# Mutational analysis of a minibinder against OprF

The target was the OprF membrane domain protein from *Ornithobacterium rhinotracheale*.

Target sequence: MKKFLIVGALAIAGVMSAQTQKGNVVISGKSGLGYENVSIKDVDGSTNKFDFAVGAGYFVADNLSIGAEAEVSSIKASGSDAVNLYSFLPSVSYYFGQTNARPYLKGQVGLAGASASGTTKTGLALGAEAGVAYFFTNNFAANINLGYKNLKIDQVKTNTFNTGVGLAVFF

Starting binder sequence: HKETIQINQRGGKPDPKDIKKLIELAKKYKDKDPDIYDTIIFAMFGIMAQNQGPGRTITITVEDN

Computed backbone of the complex, before any changes:
């Protein structure tokens, strides 16, 4: 009788072990989030900006998640209207390795755009990311990454290559 | 047919020279195609507002065919 309970508890604990097991949820954030007031030397006035980004995912199979990332930003210089920026990127991620340092790949497709003063522009966004997630615990990881995004609005294309760091909670 | 500007950013700030080039590109379209003008200006503000990581390279390409 007691052996069934111990084996059952270990099996439940094994299923409840986090990282990238099937059925787990991930919530993530990027570095550089928050509010800033920026003043540039020799420029009258200051600029306020706000940037908030969050990701969420669900592991539909071991090491494979489906989710989305959303980002909203605002930037306003003194004496002008704010420019608001947004993105929503459905995402697929796959994690490799069996240690606490886990390489991963992410692919994304969705929408991004901006609006100011009654004008709104939205376009198709594509993204890819590669990085390494280091699990300090089974529930908490930091990552370093290389990212690529392509945004097309009208006849203007923007390609961005970036390095980044992030944090994520798995449960 | 194509004009391309590359913006290199380290430590979270774009190079002012690159921003000036982007503004000059936008000015070419202010009277000819206000939608392209607005889109370039929005891209400039996006560069300033978002993705403030340790390093990035942004390439903006305008096709006016």
């Amino acid at each position: 009788m007691k052996k069934f309970l111990i084996v059952g508890a270990l099996a439940i604990a094994g299923v409840m072990s986090a990282q990238t097991q099937k059925g787990n949820v991930v919530i993530s954030g990027k570095s550089g989030l928050g509010y800033e007031n920026v003043s540039i030397k020799d420029v009258d006035g200051s600029t306020n900006k706000f940037d908030f980004a969050v990701g969420a995912g669900y592991f539909v199979a071991d090491n494979l998640s489906i989710g989305a990332e959303a980002e909203v930003s605002s930037i306003k210089a003194s004496g002008s209207d704010a420019v608001n920026l947004y993105s929503f990127l459905p995402s697929v991620s796959y994690y490799f390795g069996q240690t606490n340092a886990r390489p991963y790949l992410k692919g994304q497709v969705g929408l991004a755009g901006a609006s100011a003063s009654g004008t709104t522009k939205t376009g198709l966004a594509l993204g890819a990311e590669a990085g390494v997630a280091y699990f300090f615990t089974n529930n908490f990881a930091a990552n370093i990454n290389l990212g690529y995004k392509n945004l097309k609005i009208d006849q203007v294309k923007t390609n961005t290559f970036n390095t980044g760091v992030g944090l994520a909670v798995f449960f | 047919h194509k004009e391309t500007i590359q913006i290199n950013q380290r430590g979270g700030k774009p190079d002012p020279k690159d921003i000036k080039k982007l503004i000059e590109l936008a000015k070419k379209y202010k009277d000819k195609d206000p939608d392209i003008y607005d889109t370039i200006i929005f891209a400039m503000f996006g560069i300033m507002a978002q993705n403030q990581g340790p390093g990035r390279t942004i390439t903006i390409t305008v096709e006016d065919n």

All structures and binding effects below came from computation, not from measurement.

## Trial 1: I58L

I58L ranked far worse than the starting design. I58, on the binder's second strand, had rested against target T160, and the leucine variant could not be placed reliably. Leucine lacks isoleucine's strand-favoring β-branch, which may have mattered here.

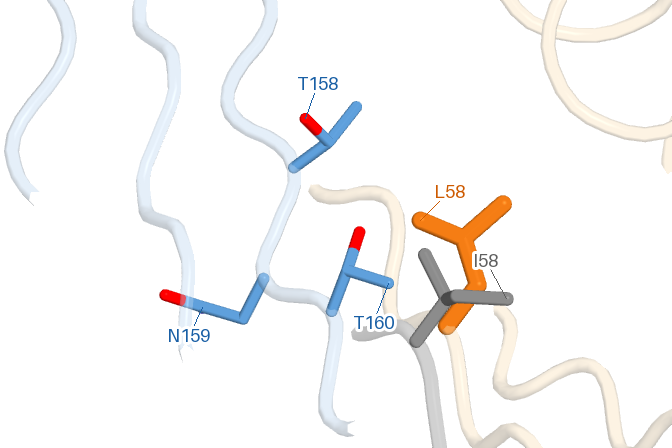
I58L beside target T158, N159 and T160, with the old side chain gray, the new one orange and target residues blue. Here and below, any dashes link polar atoms that lie close in one sampled model; the text goes by what most predictions agree on, which may be fewer bonds.

## Trial 2: K17E

K17E left predicted affinity essentially unchanged and was not retained. Neither lysine nor glutamate at this position in the binder's first helix made a lasting target contact.

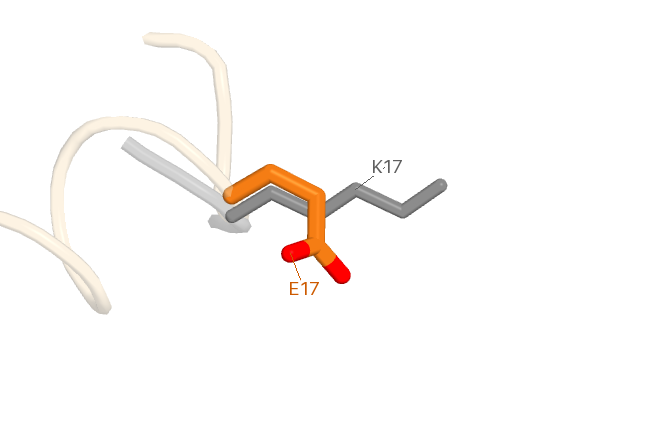
K17E, with no target residue near enough to draw.

## Trial 3: Q50G/T57Y

Q50G/T57Y underperformed in silico. The binder's loop residue Q50 had contacted target E71 and hydrogen-bonded to S73, whereas glycine offered only a backbone bond to target K49. Y57 kept the strand's backbone pairing with target F161. Losing the glutamine contacts was a plausible cost, although neither mutation was tested alone.

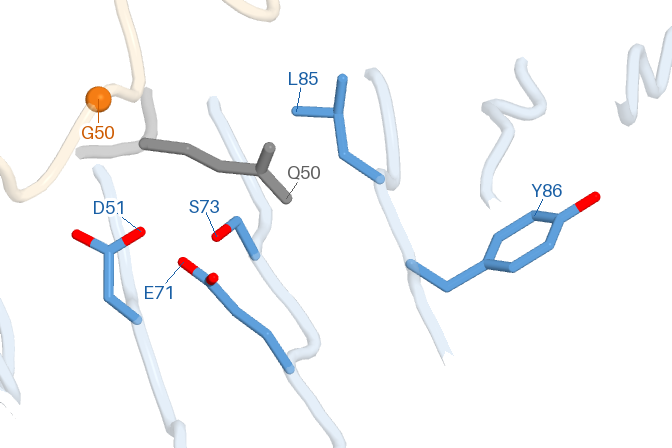
Q50G with target D51, E71, S73, L85 and Y86.

## Trial 4: R56M

With R56M, predicted affinity fell sharply. The binder's R56 had lain across target T160 and N162, and methionine yielded no dependable binding arrangement. This polar surface may suit arginine's long, polar-tipped side chain.

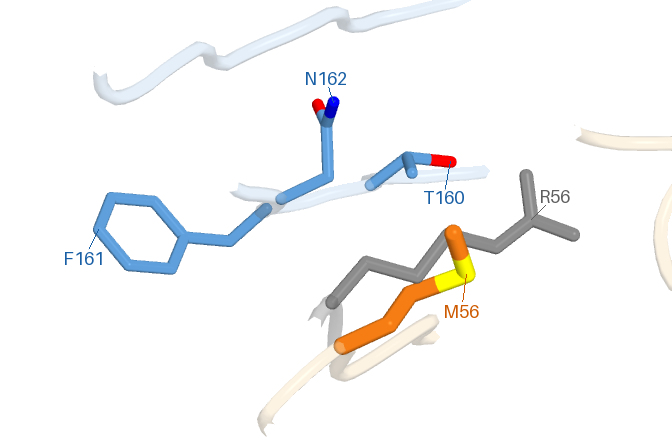
R56M beside target T160, F161 and N162.

## Trial 5: T39D

T39D was inferior by the score. T39, in the binder's second helix, had contacted target I153 and V156 and hydrogen-bonded to D154. Aspartate formed a salt bridge with target K121, but the binder's D35 lost its own bridge to that lysine. The new charge also sat near target D154, suggesting added repulsion with no net gain in pairing.

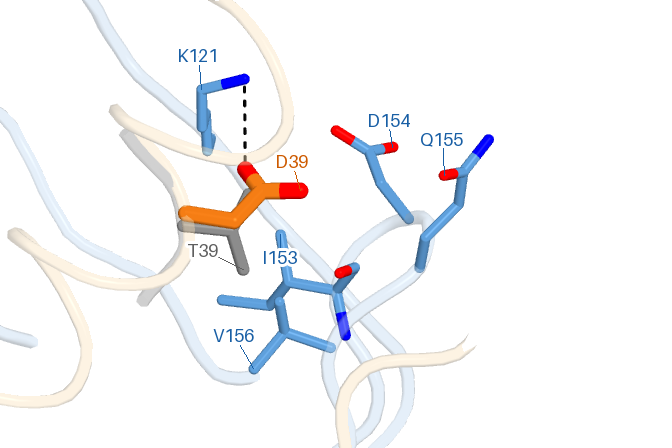
T39D among target K121, I153, D154, Q155 and V156.

## Trial 6: F45Y/E63D

F45Y/E63D ranked better and became the working design. In the second helix, tyrosine preserved the aromatic contact with target I75 and V83, and the binder's F42 also reached V83. D63 kept the backbone bond to target Q155. The extra hydrophobic contact may have helped, but neither mutation could be credited individually.

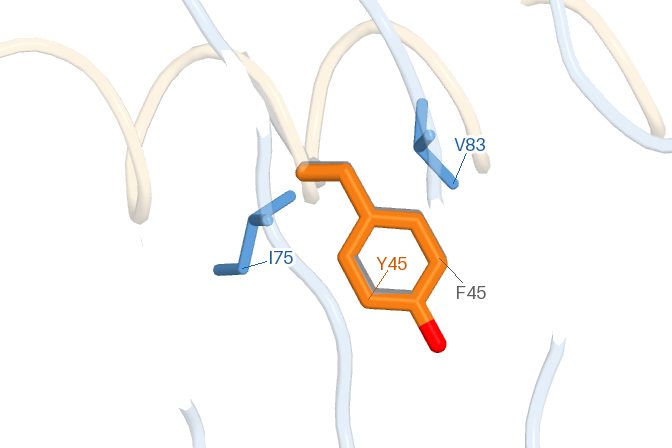
F45Y against target I75 and V83.

## Trial 7: Q52S/I58T

Predicted affinity rose with Q52S/I58T, and both mutations were carried forward. Binder loop position 52 remained peripheral, grazing target N162 and T163 instead of K30 and N162. T58 kept a β-branch but only brushed target T158, N159 and T160, while the binder's V62 loosened its contact with target V156. These contacts did not explain the gain.

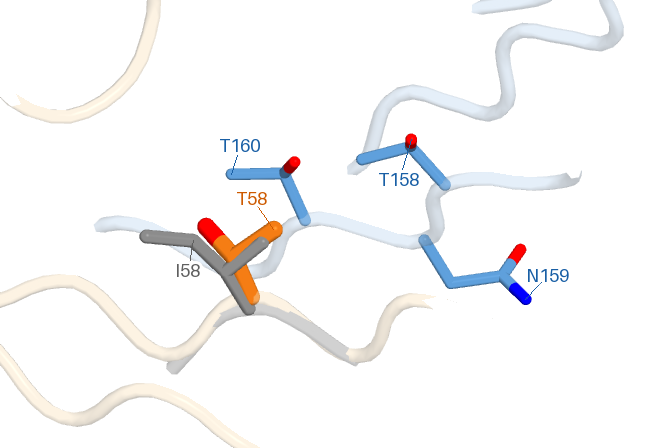
I58T facing target T158, N159 and T160.

## Trial 8: Y45R/S52T

Y45R/S52T ranked far below the working design, and its placement on the target was uncertain. Arginine replaced the ring covering target I75 and V83 with a charged group, probably a poor match for that hydrophobic patch. An effect of threonine at the lightly engaged loop position could not be excluded.

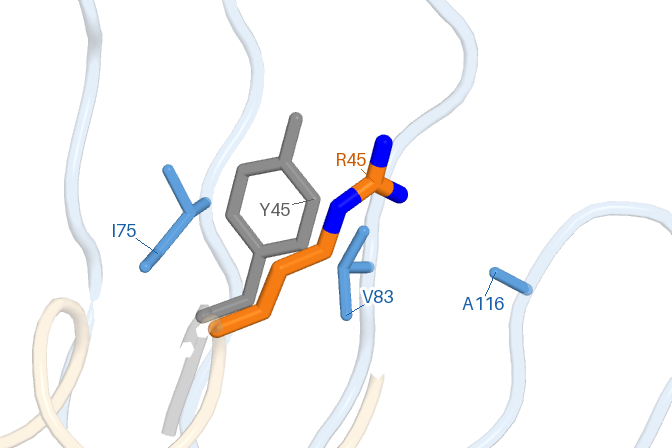
Y45R near target I75, V83 and A116.

## Trial 9: T57Q

T57Q performed about as well in silico as the working design and was not adopted. Glutamine maintained the backbone bond to target F161, which requires no particular side chain. The binder's P54 lost contact with target T163 at no evident cost.

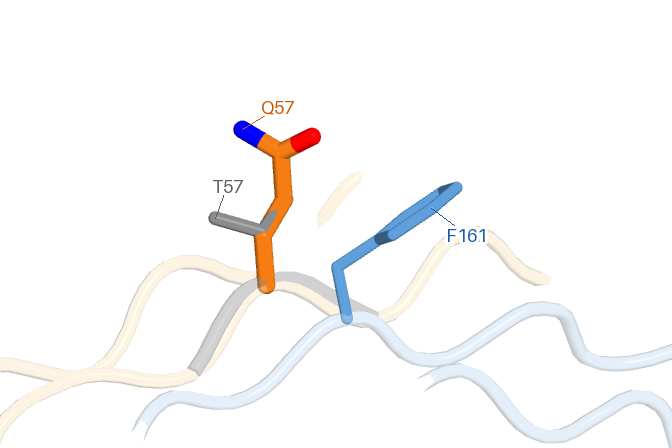
T57Q beside target F161.

## Trial 10: T39R/R56K

Predicted affinity dropped steeply with T39R/R56K. Binder R39 gained a salt bridge to target D154 but brought positive charge close to K121, and the bridge from binder D35 to K121 disappeared. K56 still contacted target T160 and N162. Although the mutations were not separated, the result suggested that position 39, between opposite target charges, accommodated neither sign well.

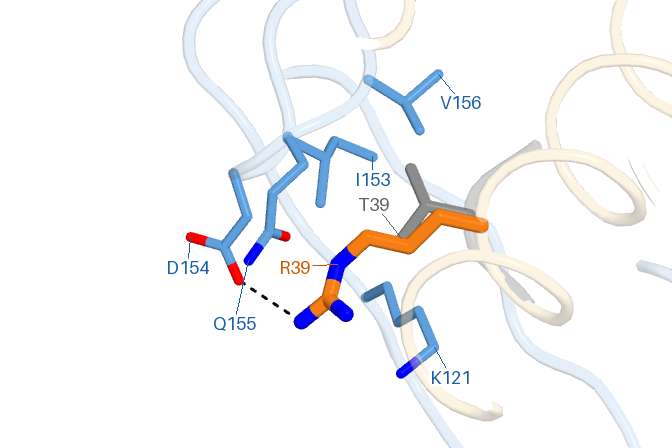
T39R among target K121, I153, D154, Q155 and V156.

## Trial 11: T58Y/I60E

T58Y/I60E was markedly inferior by the score and produced no reliable complex. Both original residues had lightly touched the target strand spanning V156 to T160. Replacing two β-branched side chains with a bulky ring and a charge may have disturbed strand pairing.

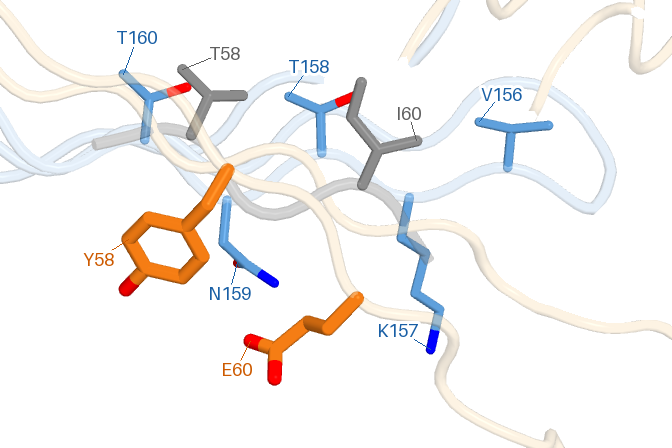
T58Y/I60E laid onto the working design's pose, with target V156, K157, T158, N159 and T160.

## Trial 12: N51A/T57F

N51A/T57F ranked worse. The binder's N51 had made a backbone hydrogen bond to target D51, whereas alanine merely grazed target G32. F57 kept its backbone bond to target F161 and added side-chain contact there. The lost loop bond may have outweighed that addition, though the ring itself could also have been unfavorable.

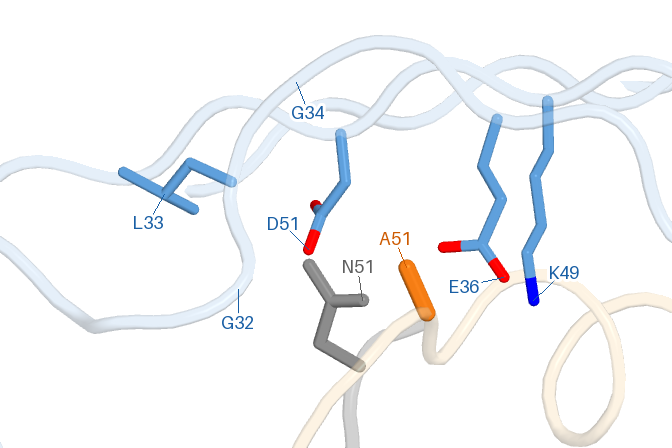
N51A near target G32, L33, G34, E36, K49 and D51.

## Trial 13: T39H

T39H underperformed by a wide margin in silico. Histidine retained threonine's contacts with target K121, I153 and V156 and added a hydrogen bond to D154, so the contacts alone did not account for the decline. Together with the aspartate and arginine variants, it suggested a preference for a small, neutral residue.

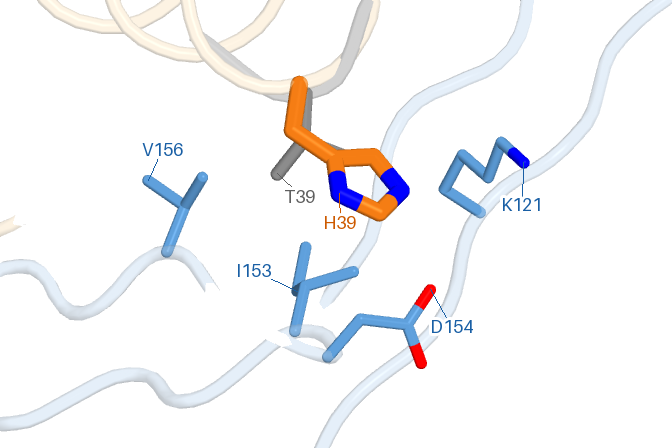
T39H among target K121, I153, D154 and V156.

## Trial 14: G55I

G55I was superior by the score and joined the working design. Isoleucine kept glycine's backbone bonds to target T163, and the binder's G53 gained one to the same residue. Since the new side chain made no target contact, it probably acted by stiffening the start of the strand and extending the pairing.

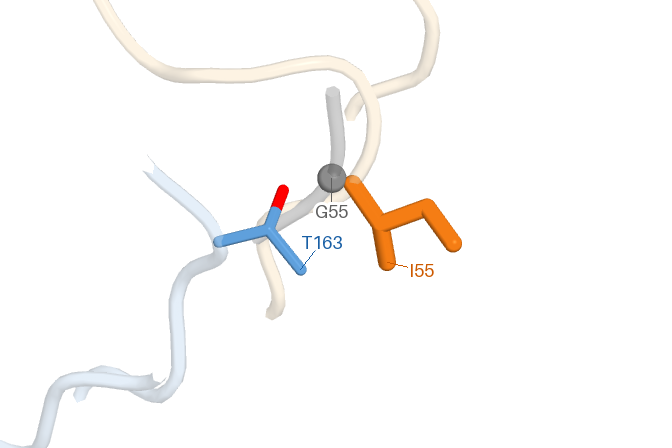
G55I beside target T163.

## Trial 15: Y45I/I55G

Y45I/I55G caused a large fall in predicted affinity. Binder I45 reached target V83 but no longer I75, and binder M48 also lost I75. G55 kept only part of the hydrogen bonding to target T163. Reversing the previous gain probably contributed, as may the thinner cover over the hydrophobic patch.

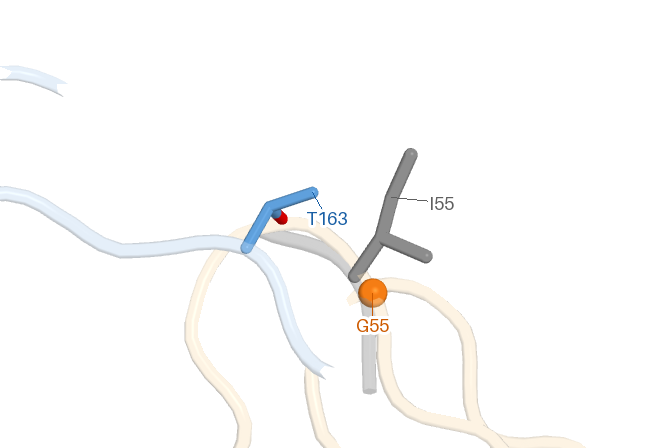
I55G beside target T163.

## Trial 16: I36V/R56Y

I36V/R56Y ranked much worse. Binder V36 still touched target Q155, and Y56 still met T160 and N162. Elsewhere, binder P14, P16 and K20 gained contacts with target I40, K41 and D42, while A49, Q50 and N51 lost interactions. This redistribution suggested a shifted binder, though it could not be assigned to either mutation.

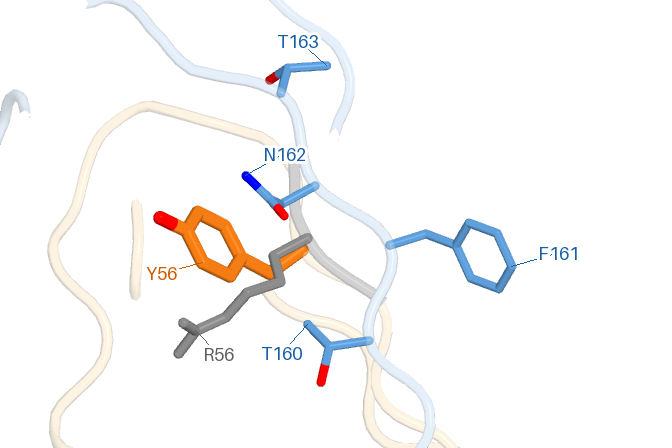
R56Y with target T160, F161, N162 and T163.

## Trial 17: F42L/V62Y

F42L/V62Y was far inferior by the score, with no convincing placement on the target. The binder's F42 had spanned target V83, A114, S115, A116, T119 and K121, a surface that leucine may have been too small to cover. Tyrosine also added bulk where V62 had only skimmed target Q155 and V156, leaving the cause unresolved.

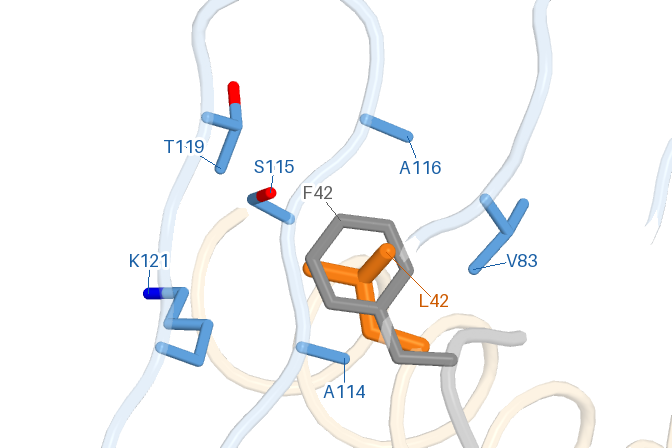
F42L against target V83, A114, S115, A116, T119 and K121.

## Trial 18: S52L

Predicted affinity fell with S52L. Serine had only grazed target T163, whereas leucine contacted N162 and made a backbone bond to it. However, binder G53 lost its bond to T163, and binder N51 lost close packing with target D51. The larger hydrophobic residue may have pulled the loop out of position.

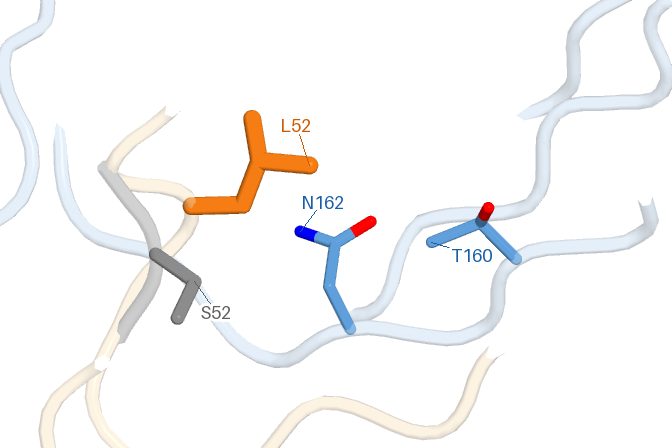
S52L near target T160 and N162.

## Trial 19: R10I/P14I

R10I/P14I ranked level with the working design and was not kept. Neither original residue, in the binder's first strand and following loop, had steadily contacted the target, and I14 only brushed target S39. The binder's G53 and T58 lost hydrogen bonds to target T163 and T160 without an evident penalty.

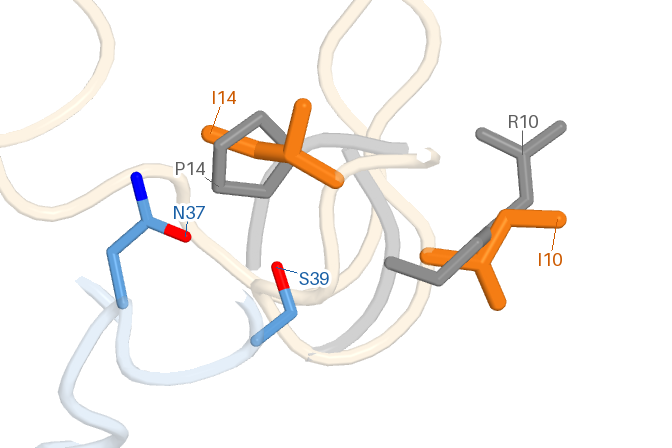
R10I/P14I with target N37 and S39.

## Final design and target preferences

The best design carried F45Y/Q52S/G55I/I58T/E63D. It ranked far better than the start, and its interface was predicted with confidence.

Final binder sequence: HKETIQINQRGGKPDPKDIKKLIELAKKYKDKDPDIYDTIIFAMYGIMAQNSGPIRTTTITVDDN

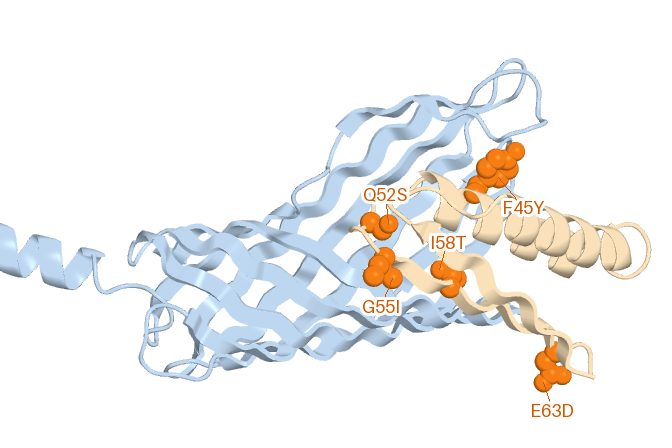
The final complex, with the target pale blue, the binder pale orange and side chains differing from the start as orange spheres.

The predictions favored a binder strand paired along the target, with positions 55, 57, 59, 61 and 63 making backbone bonds to target T163, F161, N159, K157 and Q155. Isoleucine was preferred to glycine at 55, and β-branched residues at 58, where T58 hydrogen-bonded to target T160. Position 57 tolerated glutamine. Every variant lacking R56 ranked far worse, although only methionine was tested alone.

On the binder's second helix, the predictions favored aromatic rings at 42 and 45, covering the target surface around I75, V83 and A114 to A116. They also favored small, neutral T39 beside target I153 and V156, with binder D35 bridging to target K121. In the loop, the preferred combination was polar Q50 and N51 with a small S52. Binder positions 10, 14 and 17 appeared to matter little.

The changes to avoid, by these predictions, were charge or bulk at 39, leucine at 52 or 58 and, less certainly, loss of either aromatic ring or of the polar side chains at 50 and 51.